# Fitting a nanobody to a LamB/YcsF family protein

A methionine sits on a helix of a LamB/YcsF family protein from Nonlabens, offering a flexible, nonpolar side chain to a binder. The starting nanobody gathers several residues around it.

Target sequence: MKIIDLNCDLGEGMSNDELIMPHISSCNIACGGHAGDADSIKSSLQLAQKFNVRAGAHPSFEDRENFGRLKLDWSRARFRESVTRQLQLFTTTAADLQMKWHHIKMHGALYHATAHEESFAQWTVEWLQEFYPQKPIYSLPKSLLHDKCKEAGQPFIAEAFVDRAYLKNGSLVPRSQQEAVHETTEQALHQLISMAHHNQVTTLDGAHLELIADTYCIHGDNVKLVMQLPVLVKQLHQNQIQVAKYKA

Starting nanobody: EVQLVESGGGLVQPGGSLRLSCAASGFTNLGSYLIGWVRRAPGKGEELVAYMLAEVGSTWYADSVKGRFTISADISKNTAYLQMNSLRVEDTAVYYCAREFSLRYGRIYADYWGQGTLVTVSS

Co-folded model of the target and the binder:
């Protein structure tokens, strides 16, 4: 039986968090950048506590109109000011509820910028070492951020995606392409078995890519897959994979 | 040809009830598809009201209708339903049935849509 962490972005206004939370082991709560506010953070934290799900902060470029999916041209100072304020909203809310929190995962364009661009990766490690040296960040394995976190001694949790197709170079197929999203339990199950048991993923063109991950993501806007989470979790268990259950 | 045909709309007083039907043709086993009800009020955008995947037994409701509306299906008739109780003036909208929908940036996309049925809640 292999135990995995299954994560999902929540508090994003999809109104399906209650369908998702019982079936995952960690969640990434929108912190007011692309979505969310103090009330939604509070609701998401309370729901996570109810189901013993590890909660993390999900900061973003401050662009609600584009859901944080367009890269903004931030300076180092703007990056630090914004992500600190988003984290303070999240951490203050968690403290007011007397709840612990586990991790940080950037959202959308900021996720990719911090993983692949020298400036954003460096700013992120500096910021984490200064304010959150004991908190892991979820990001891409073999990225610039992964390397910089190793060098700095910053906790890092490598993330893979259950519901997204991969290219041969290890990146995700762009969401604009028809085949970018796995919407069936058969596709999701096959990909997660490959990653969890065999440390590999089958790319869109049929090649096999080595992929070693510590957490596995499903997206809440993948409505068809979300509705099938109880089936998927049962099928995972039948294939010797169990979603982690953390102690309260 | 896949078709979704809504019916059951009409004029009702606040507090009343209506049952909408979405009769499907051109495919079988409605329960294997993601089926949803979307509404569009005058001058407003689309709102996802409820959806289900019947073969799994999963349902979802918008907060604005939770506890008042019930989505269901009769697989033998290849038909989905929306039972609407305790109707309010703000429920006034054209209600559409949608199959295999997805969400992008607050927009709802589906492979097939019905033509809609009008629900008017008025004194």
């Amino acid at each position: 039986m292999k135990i995995i962490d299954l994560n999902c972005d929540l508090g994003e206004g999809m109104s399906n968090d209650e369908l998702i939370m019982p079936h995952i082991s960690s969640c990434n709560i929108a912190c007011g950048g692309h979505a969310g506010d103090a009330d939604s953070i509070k609701s998401s934290l309370q729901l996570a506590q109810k189901f013993n799900v590890r909660a993390g902060a999900h900061p973003s470029f401050e662009d609600r109109e584009n859901f944080g999916r367009l890269k903004l041209d931030w300076s180092r100072a703007r990056f630090r000011e914004s992500v600190t304020r988003q984290l303070q909203l999240f951490t203050t809310t968690a403290a007011d509820l007397q709840m612990k929190w586990h991790h940080i995962k950037m959202h959308g364009a900021l996720y990719h910028a911090t993983a692949h661009e020298e400036s954003f990766a460096q700013w992120t490690v500096e910021w984490l070492q200064e304010f959150y040296p004991q908190k892991p960040i979820y990001s891409l394995p073999k990225s610039l951020l992964h390397d910089k976190c190793k060098e700095a001694g910053q906790p890092f949790i490598a993330e893979a995606f259950v519901d997204r197709a991969y290219l041969k170079n290890g990146s995700l197929v762009p969401r604009s392409q028809q085949e970018a999203v796995h919407e069936t339990t058969e596709q999701a199950l096959h990909q997660l078995i490959s990653m969890a048991h065999h440390n590999q993923v089958t790319t869109l063109d049929g090649a096999h890519l080595e992929l070693i991950a510590d957490t596995y993501c499903i997206h809440g806007d993948n409505v068809k897959l979300v509705m099938q989470l109880p089936v998927l979790v049962k099928q995972l268990h039948q294939n010797q994979i169990q979603v982690a259950k953390y102690k309260a | 040809e896949v078709q979704l045909v809504e019916s059951g709309g009409g004029l009702v007083q606040p507090g009343g009830s209506l049952r909408l039907s979405c009769a499907a043709s051109g495919f079988t086993n409605l329960g294997s598809y993601l089926i949803g009800w979307v509404r569009r009020a005058p001058g407003k955008g689309e709102e996802l009201v409820a959806y289900m995947l019947a073969e799994v037994g999963s349902t979802w409701y918008a907060d604005s209708v939770k506890g008042r509306f019930t989505i269901s299906a009769d697989i033998s008739k290849n038909t989905a339903y929306l039972q609407m109780n305790s109707l309010r003036v703000e429920d006034t909208a054209v209600y559409y049935c949608a199959r295999e929908f997805s969400l992008r940036y607050g927009r709802i996309y589906a492979d097939y849509w019905g033509q809609g049925t009008l629900v008017t809640v008025s004194s």

That methionine is the target's M227; numbering runs sequentially along each chain, with no antibody scheme. Every structure and effect here comes from computing and comparing predicted complexes, and nothing is measured. Each round mutates the working design, the best so far, and is judged against it.

## S32->Q/F101->K

The nanobody's S32, in CDR1, grazes target K224, while F101, in CDR3, rests against target V223. What happens when they become glutamine and lysine?

The pair comes out far behind in the prediction, with no reliable placement on the target. A new positive charge near K224 may be unwelcome, but the mutations cannot be judged separately.

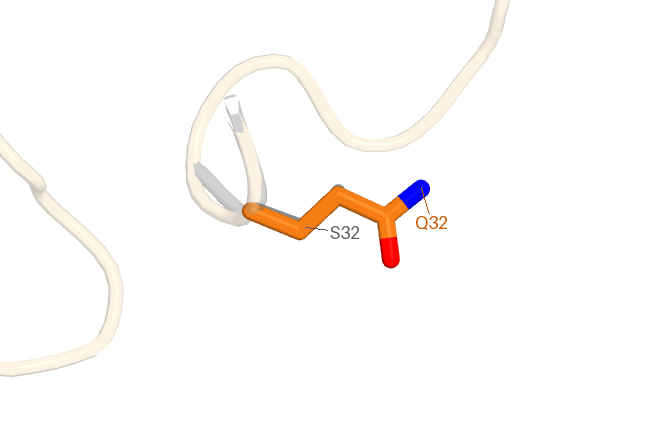
S32->Q overlaid on the earlier pose, with the old side chain gray, the new one orange, and no target residue (blue in other close-ups) near enough to draw. Dashes in these pictures mark polar contacts in a single prediction; a bond that most other predictions lack is treated as absent in the text.

## S58->M

In CDR2, S58 lies against target M227 and hydrogen-bonds to its backbone. How does a methionine fare beside a methionine?

It is predicted to weaken binding greatly, and the pose becomes uncertain. A methionine side chain cannot replace serine's hydrogen bond, which may be the cost.

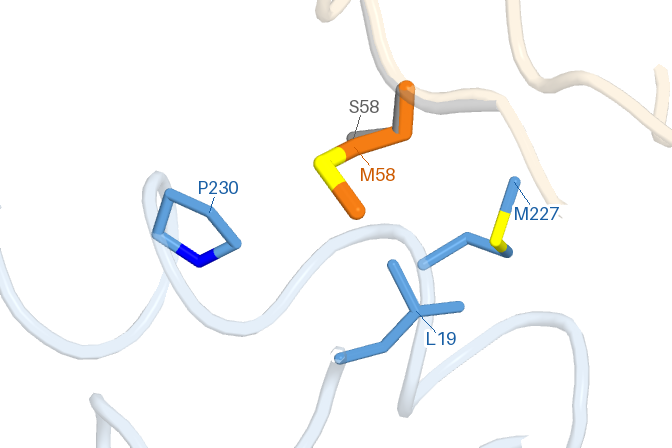
S58->M overlaid on the earlier pose, beside target L19, M227 and P230.

## M52->L/Y105->G

M52 in CDR2 only brushes target M227, whereas Y105 in CDR3 leans on target F67 and R69. What do leucine and glycine do in their places?

This variant comes out behind in the prediction and has no dependable pose. Glycine removes an aromatic surface and may loosen the loop, though the leucine could also contribute.

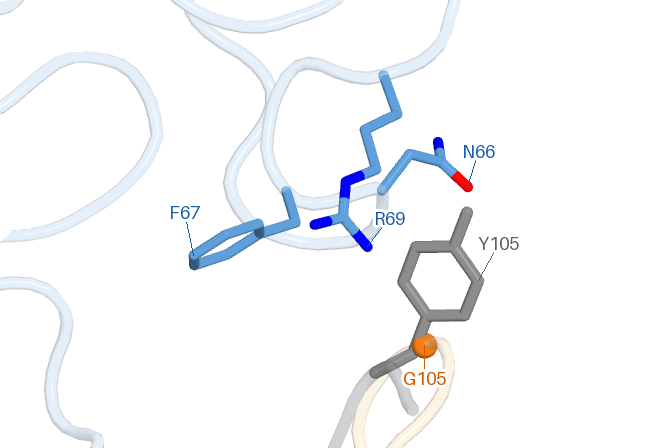
Y105->G with target N66, F67 and R69.

## S58->F

The working design still has S58 bonded to the backbone of target M227. Would an aromatic ring suit this spot?

Phenylalanine is predicted to weaken binding, leaving the new contacts uncertain. Like methionine, it offers the backbone no side-chain hydrogen bond, a plausible shared cause.

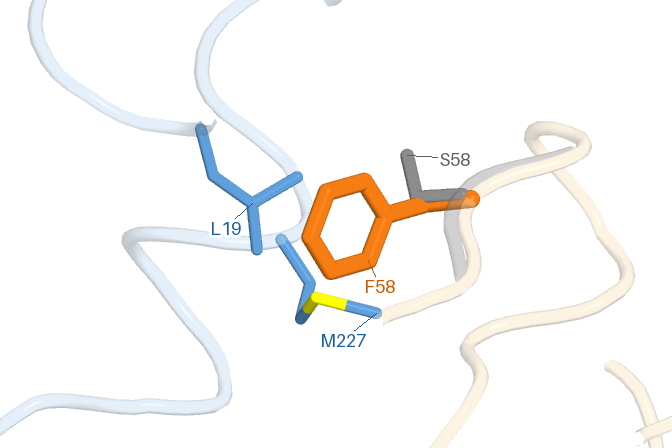
S58->F superimposed on the earlier pose, near target L19 and M227.

## S58->I/Y105->K

What if branched isoleucine replaces S58 beside target M227, while lysine replaces the Y105 ring that meets target F67 and R69?

Together they come out far behind in the prediction, and no convincing complex emerges. Losing the serine's bond, the ring's packing or both could be responsible.

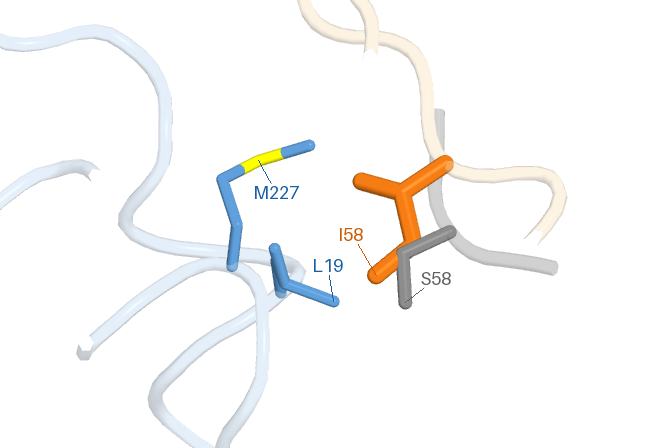
S58->I with target L19 and M227.

## S58->R/E100->D

Besides the S58 bond to target M227, the nanobody has a salt bridge from E100, in CDR3, to target K224. What follows from lengthening the first residue to arginine and shortening the second to aspartate?

The combination is predicted to strengthen binding greatly and becomes the working design. R58 hydrogen-bonds to the backbones of target L19, V226 and M227 and lies against L19, M227 and P230. D100 keeps the salt bridge.

Elsewhere, the nanobody's W60 gains a hydrogen bond to the backbone of target M14, and its D63 gains one to target S15. Its Y105 leaves target R69 and meets S176, and its K66 loses a salt bridge to target E18.

Arginine probably fits because its long stem covers nonpolar residues while its tip donates hydrogen bonds to backbone carbonyls. This round alone cannot divide the credit between the mutations.

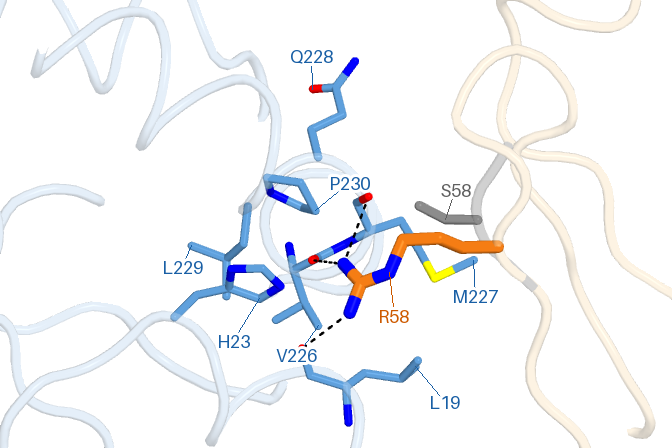
S58->R among target residues including L19, V226, M227 and P230.

## R58->F/T59->Y

R58 now bonds to the target backbone, while its CDR2 neighbor T59 skims target L19 and M227. How does an aromatic pair compare?

It comes out far behind in the prediction, without a trustworthy pose. Losing arginine's hydrogen bonds is a likely cost, although tyrosine's bulk may matter too.

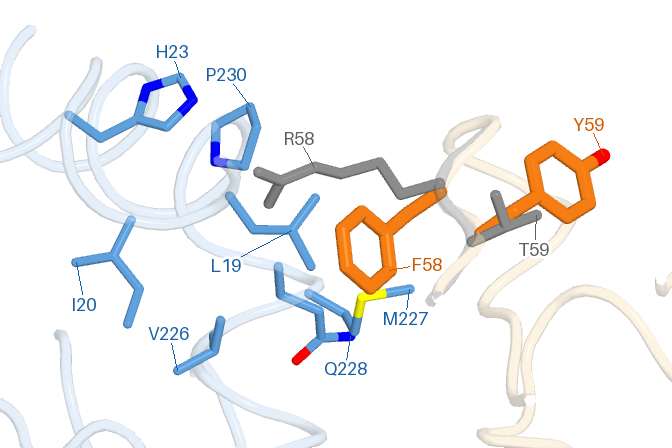
R58->F/T59->Y overlaid on the earlier pose, near target residues including L19, H23 and M227.

## R58->A

R58 spans target L19, V226, M227 and P230. What does trimming it to a methyl group do, with D100 left in place?

Alanine is predicted to weaken binding sharply. It touches only target M227, and the backbone bonds from this position vanish. The nanobody also loses the hydrogen bonds recently gained by W60 and D63, while its Y105 settles against target F67 and R69. This single mutation shows that the working design depends on arginine in the prediction.

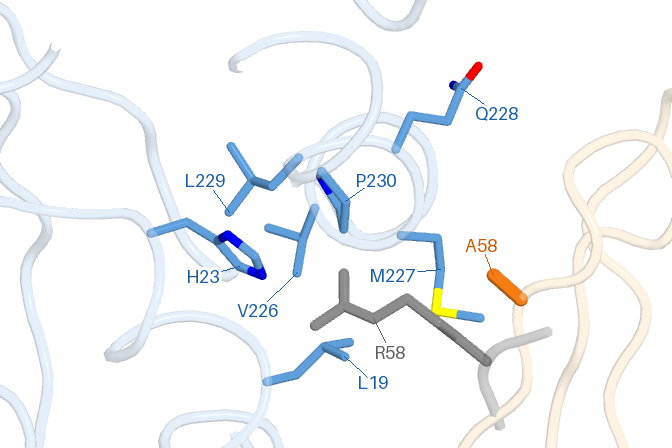
R58->A with nearby target residues including L19, V226, M227 and P230.

## R58->P

Proline stiffens a chain. What is its effect in place of R58, which reaches from CDR2 to target L19 and the M227 helix?

The variant lands far behind in the prediction and cannot be placed with confidence. Proline donates no hydrogen bonds and may also distort CDR2.

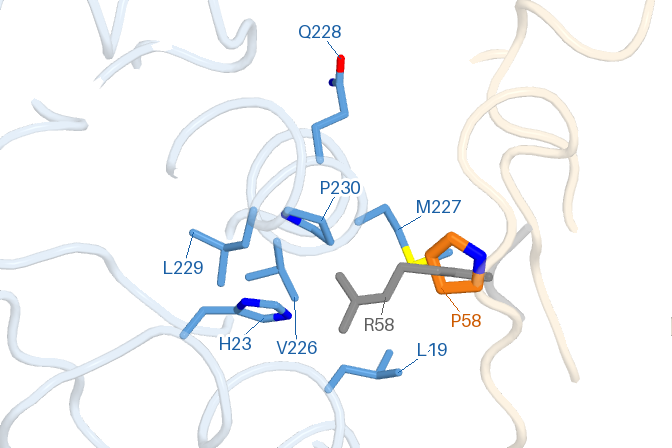
R58->P facing target residues including L19, V226 and M227.

## Y51->W

Y51 in CDR2 presses against target V223 and M227. How does a larger ring fare on this nonpolar patch?

Tryptophan is predicted to weaken binding greatly, with no clear docking arrangement. The space may be too tight for it, but there are no reliable contacts to confirm that.

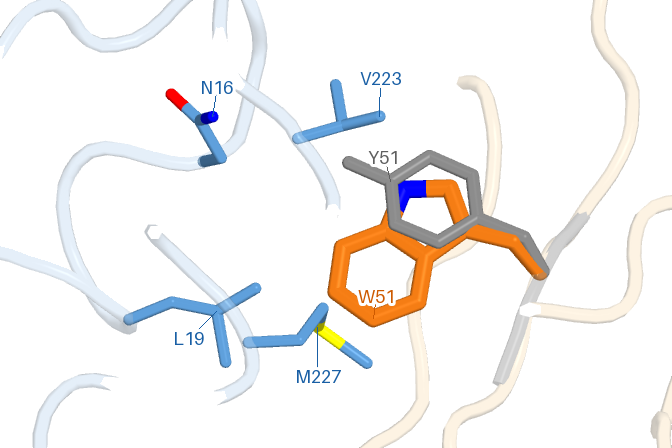
Y51->W superimposed on the earlier pose, with target N16, L19, V223 and M227.

## D100->Y

The nanobody's D100 touches target K224 and pairs with its charge. Aromatic rings can also associate with lysine, so what does tyrosine do here?

It comes out far behind in the prediction, and its pose is unresolved. Glutamate and aspartate both form the salt bridge, suggesting that negative charge matters, though the ring's bulk could also interfere.

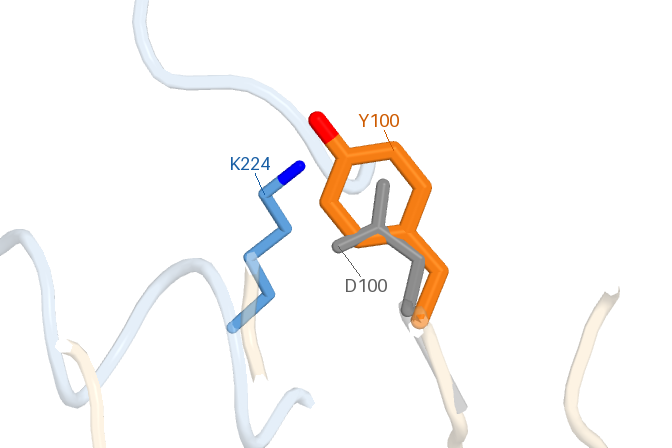
D100->Y overlaid on the earlier pose, beside target K224.

## F101->I

F101 in CDR3 sits against target V223. What happens with a smaller, branched side chain that is still nonpolar?

Isoleucine comes out far ahead in the prediction and joins the working design. I101 only grazes target V223 and K224. The nanobody's L34 gains contact with target M227, and its D100 keeps the salt bridge to K224 while losing close packing there. These contacts do not readily explain so large a gain; perhaps removing the ring lets neighboring loops settle.

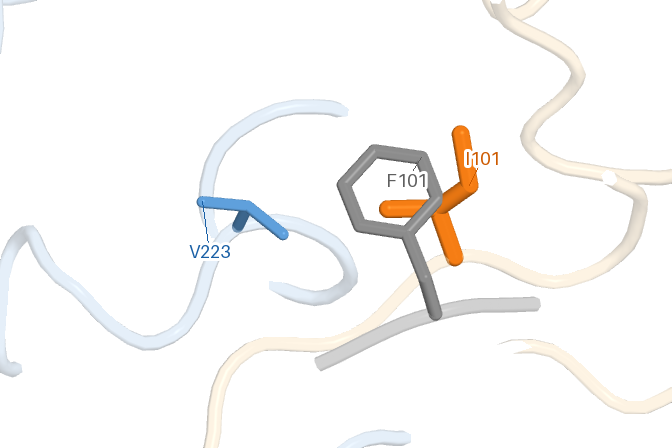
F101->I beside target V223.

## R58->W

R58 still bonds to the backbones of target L19, V226 and M227. How does tryptophan, also large and able to donate a hydrogen bond, compare?

The mutation is predicted to weaken binding severely, and no credible pose results. Size and a donor seem insufficient without arginine's flexible reach and charged, forked tip.

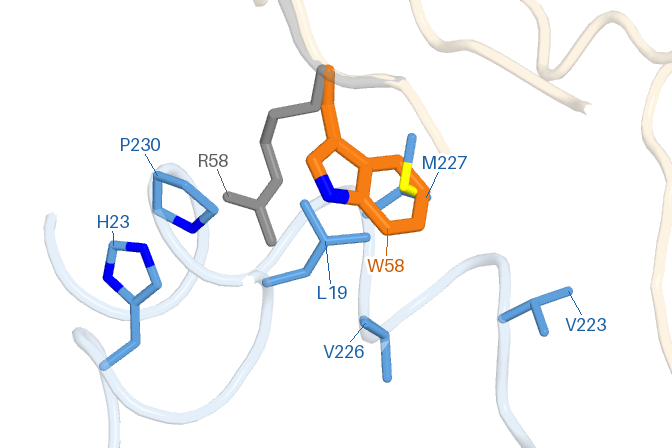
R58->W overlaid on the earlier pose, amid target residues including L19, V226, M227 and P230.

## L34->I/Y51->M

L34 in CDR1 touches target V223, K224 and M227, and the nanobody's Y51 shares V223 and M227. What comes of reshaping this surface with isoleucine and methionine?

The pair comes out behind in the prediction and is not kept. M51 retains tyrosine's partners, I34 loses target V223, and the nanobody's S102 gains a hydrogen bond to target E183. Poorer nonpolar packing may outweigh that bond, though neither mutation is tested alone.

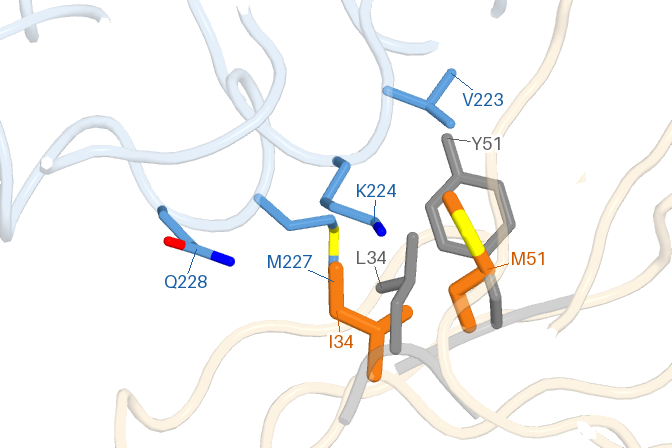
L34->I/Y51->M with target V223, K224, M227 and Q228.

## S58->R/E100->D/F101->I together

The best design carries these three mutations. It comes out far ahead of the start in the prediction, with a confidently modelled interface.

Final nanobody: EVQLVESGGGLVQPGGSLRLSCAASGFTNLGSYLIGWVRRAPGKGEELVAYMLAEVGRTWYADSVKGRFTISADISKNTAYLQMNSLRVEDTAVYYCARDISLRYGRIYADYWGQGTLVTVSS

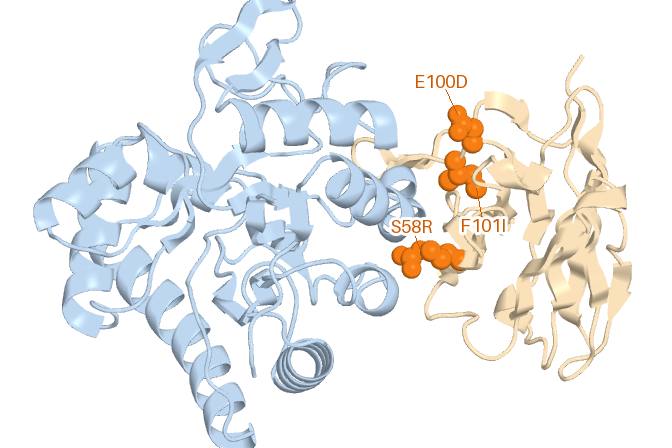
The final complex, with the target pale blue, the nanobody pale orange and the side chains from S58->R/E100->D/F101->I as orange spheres.

## What this target wants from a binder

The predictions favor arginine at nanobody position 58, bonding to the backbones of target L19, V226 and M227. They also favor an acidic residue at 100, opposite target K224, and isoleucine over phenylalanine at 101.

Around these, the nanobody's L34, Y51, L53, V56 and L103 cover the helical surface bearing target V223, M227 and V231. At the edges, its W60 and D63 hydrogen-bond to the target loop around S15, its R104 pairs with target E183, and its Y105 rests on target R175 and S176. Most of these supporting roles are read from the modelled structure and are not tested individually.

The predictions disfavor nonpolar or aromatic replacements at 58, tyrosine at 100 and tryptophan at 51. Although the site centers on a methionine, they favor close-fitting nonpolar contact combined with partners for the target's exposed backbone and its lysine.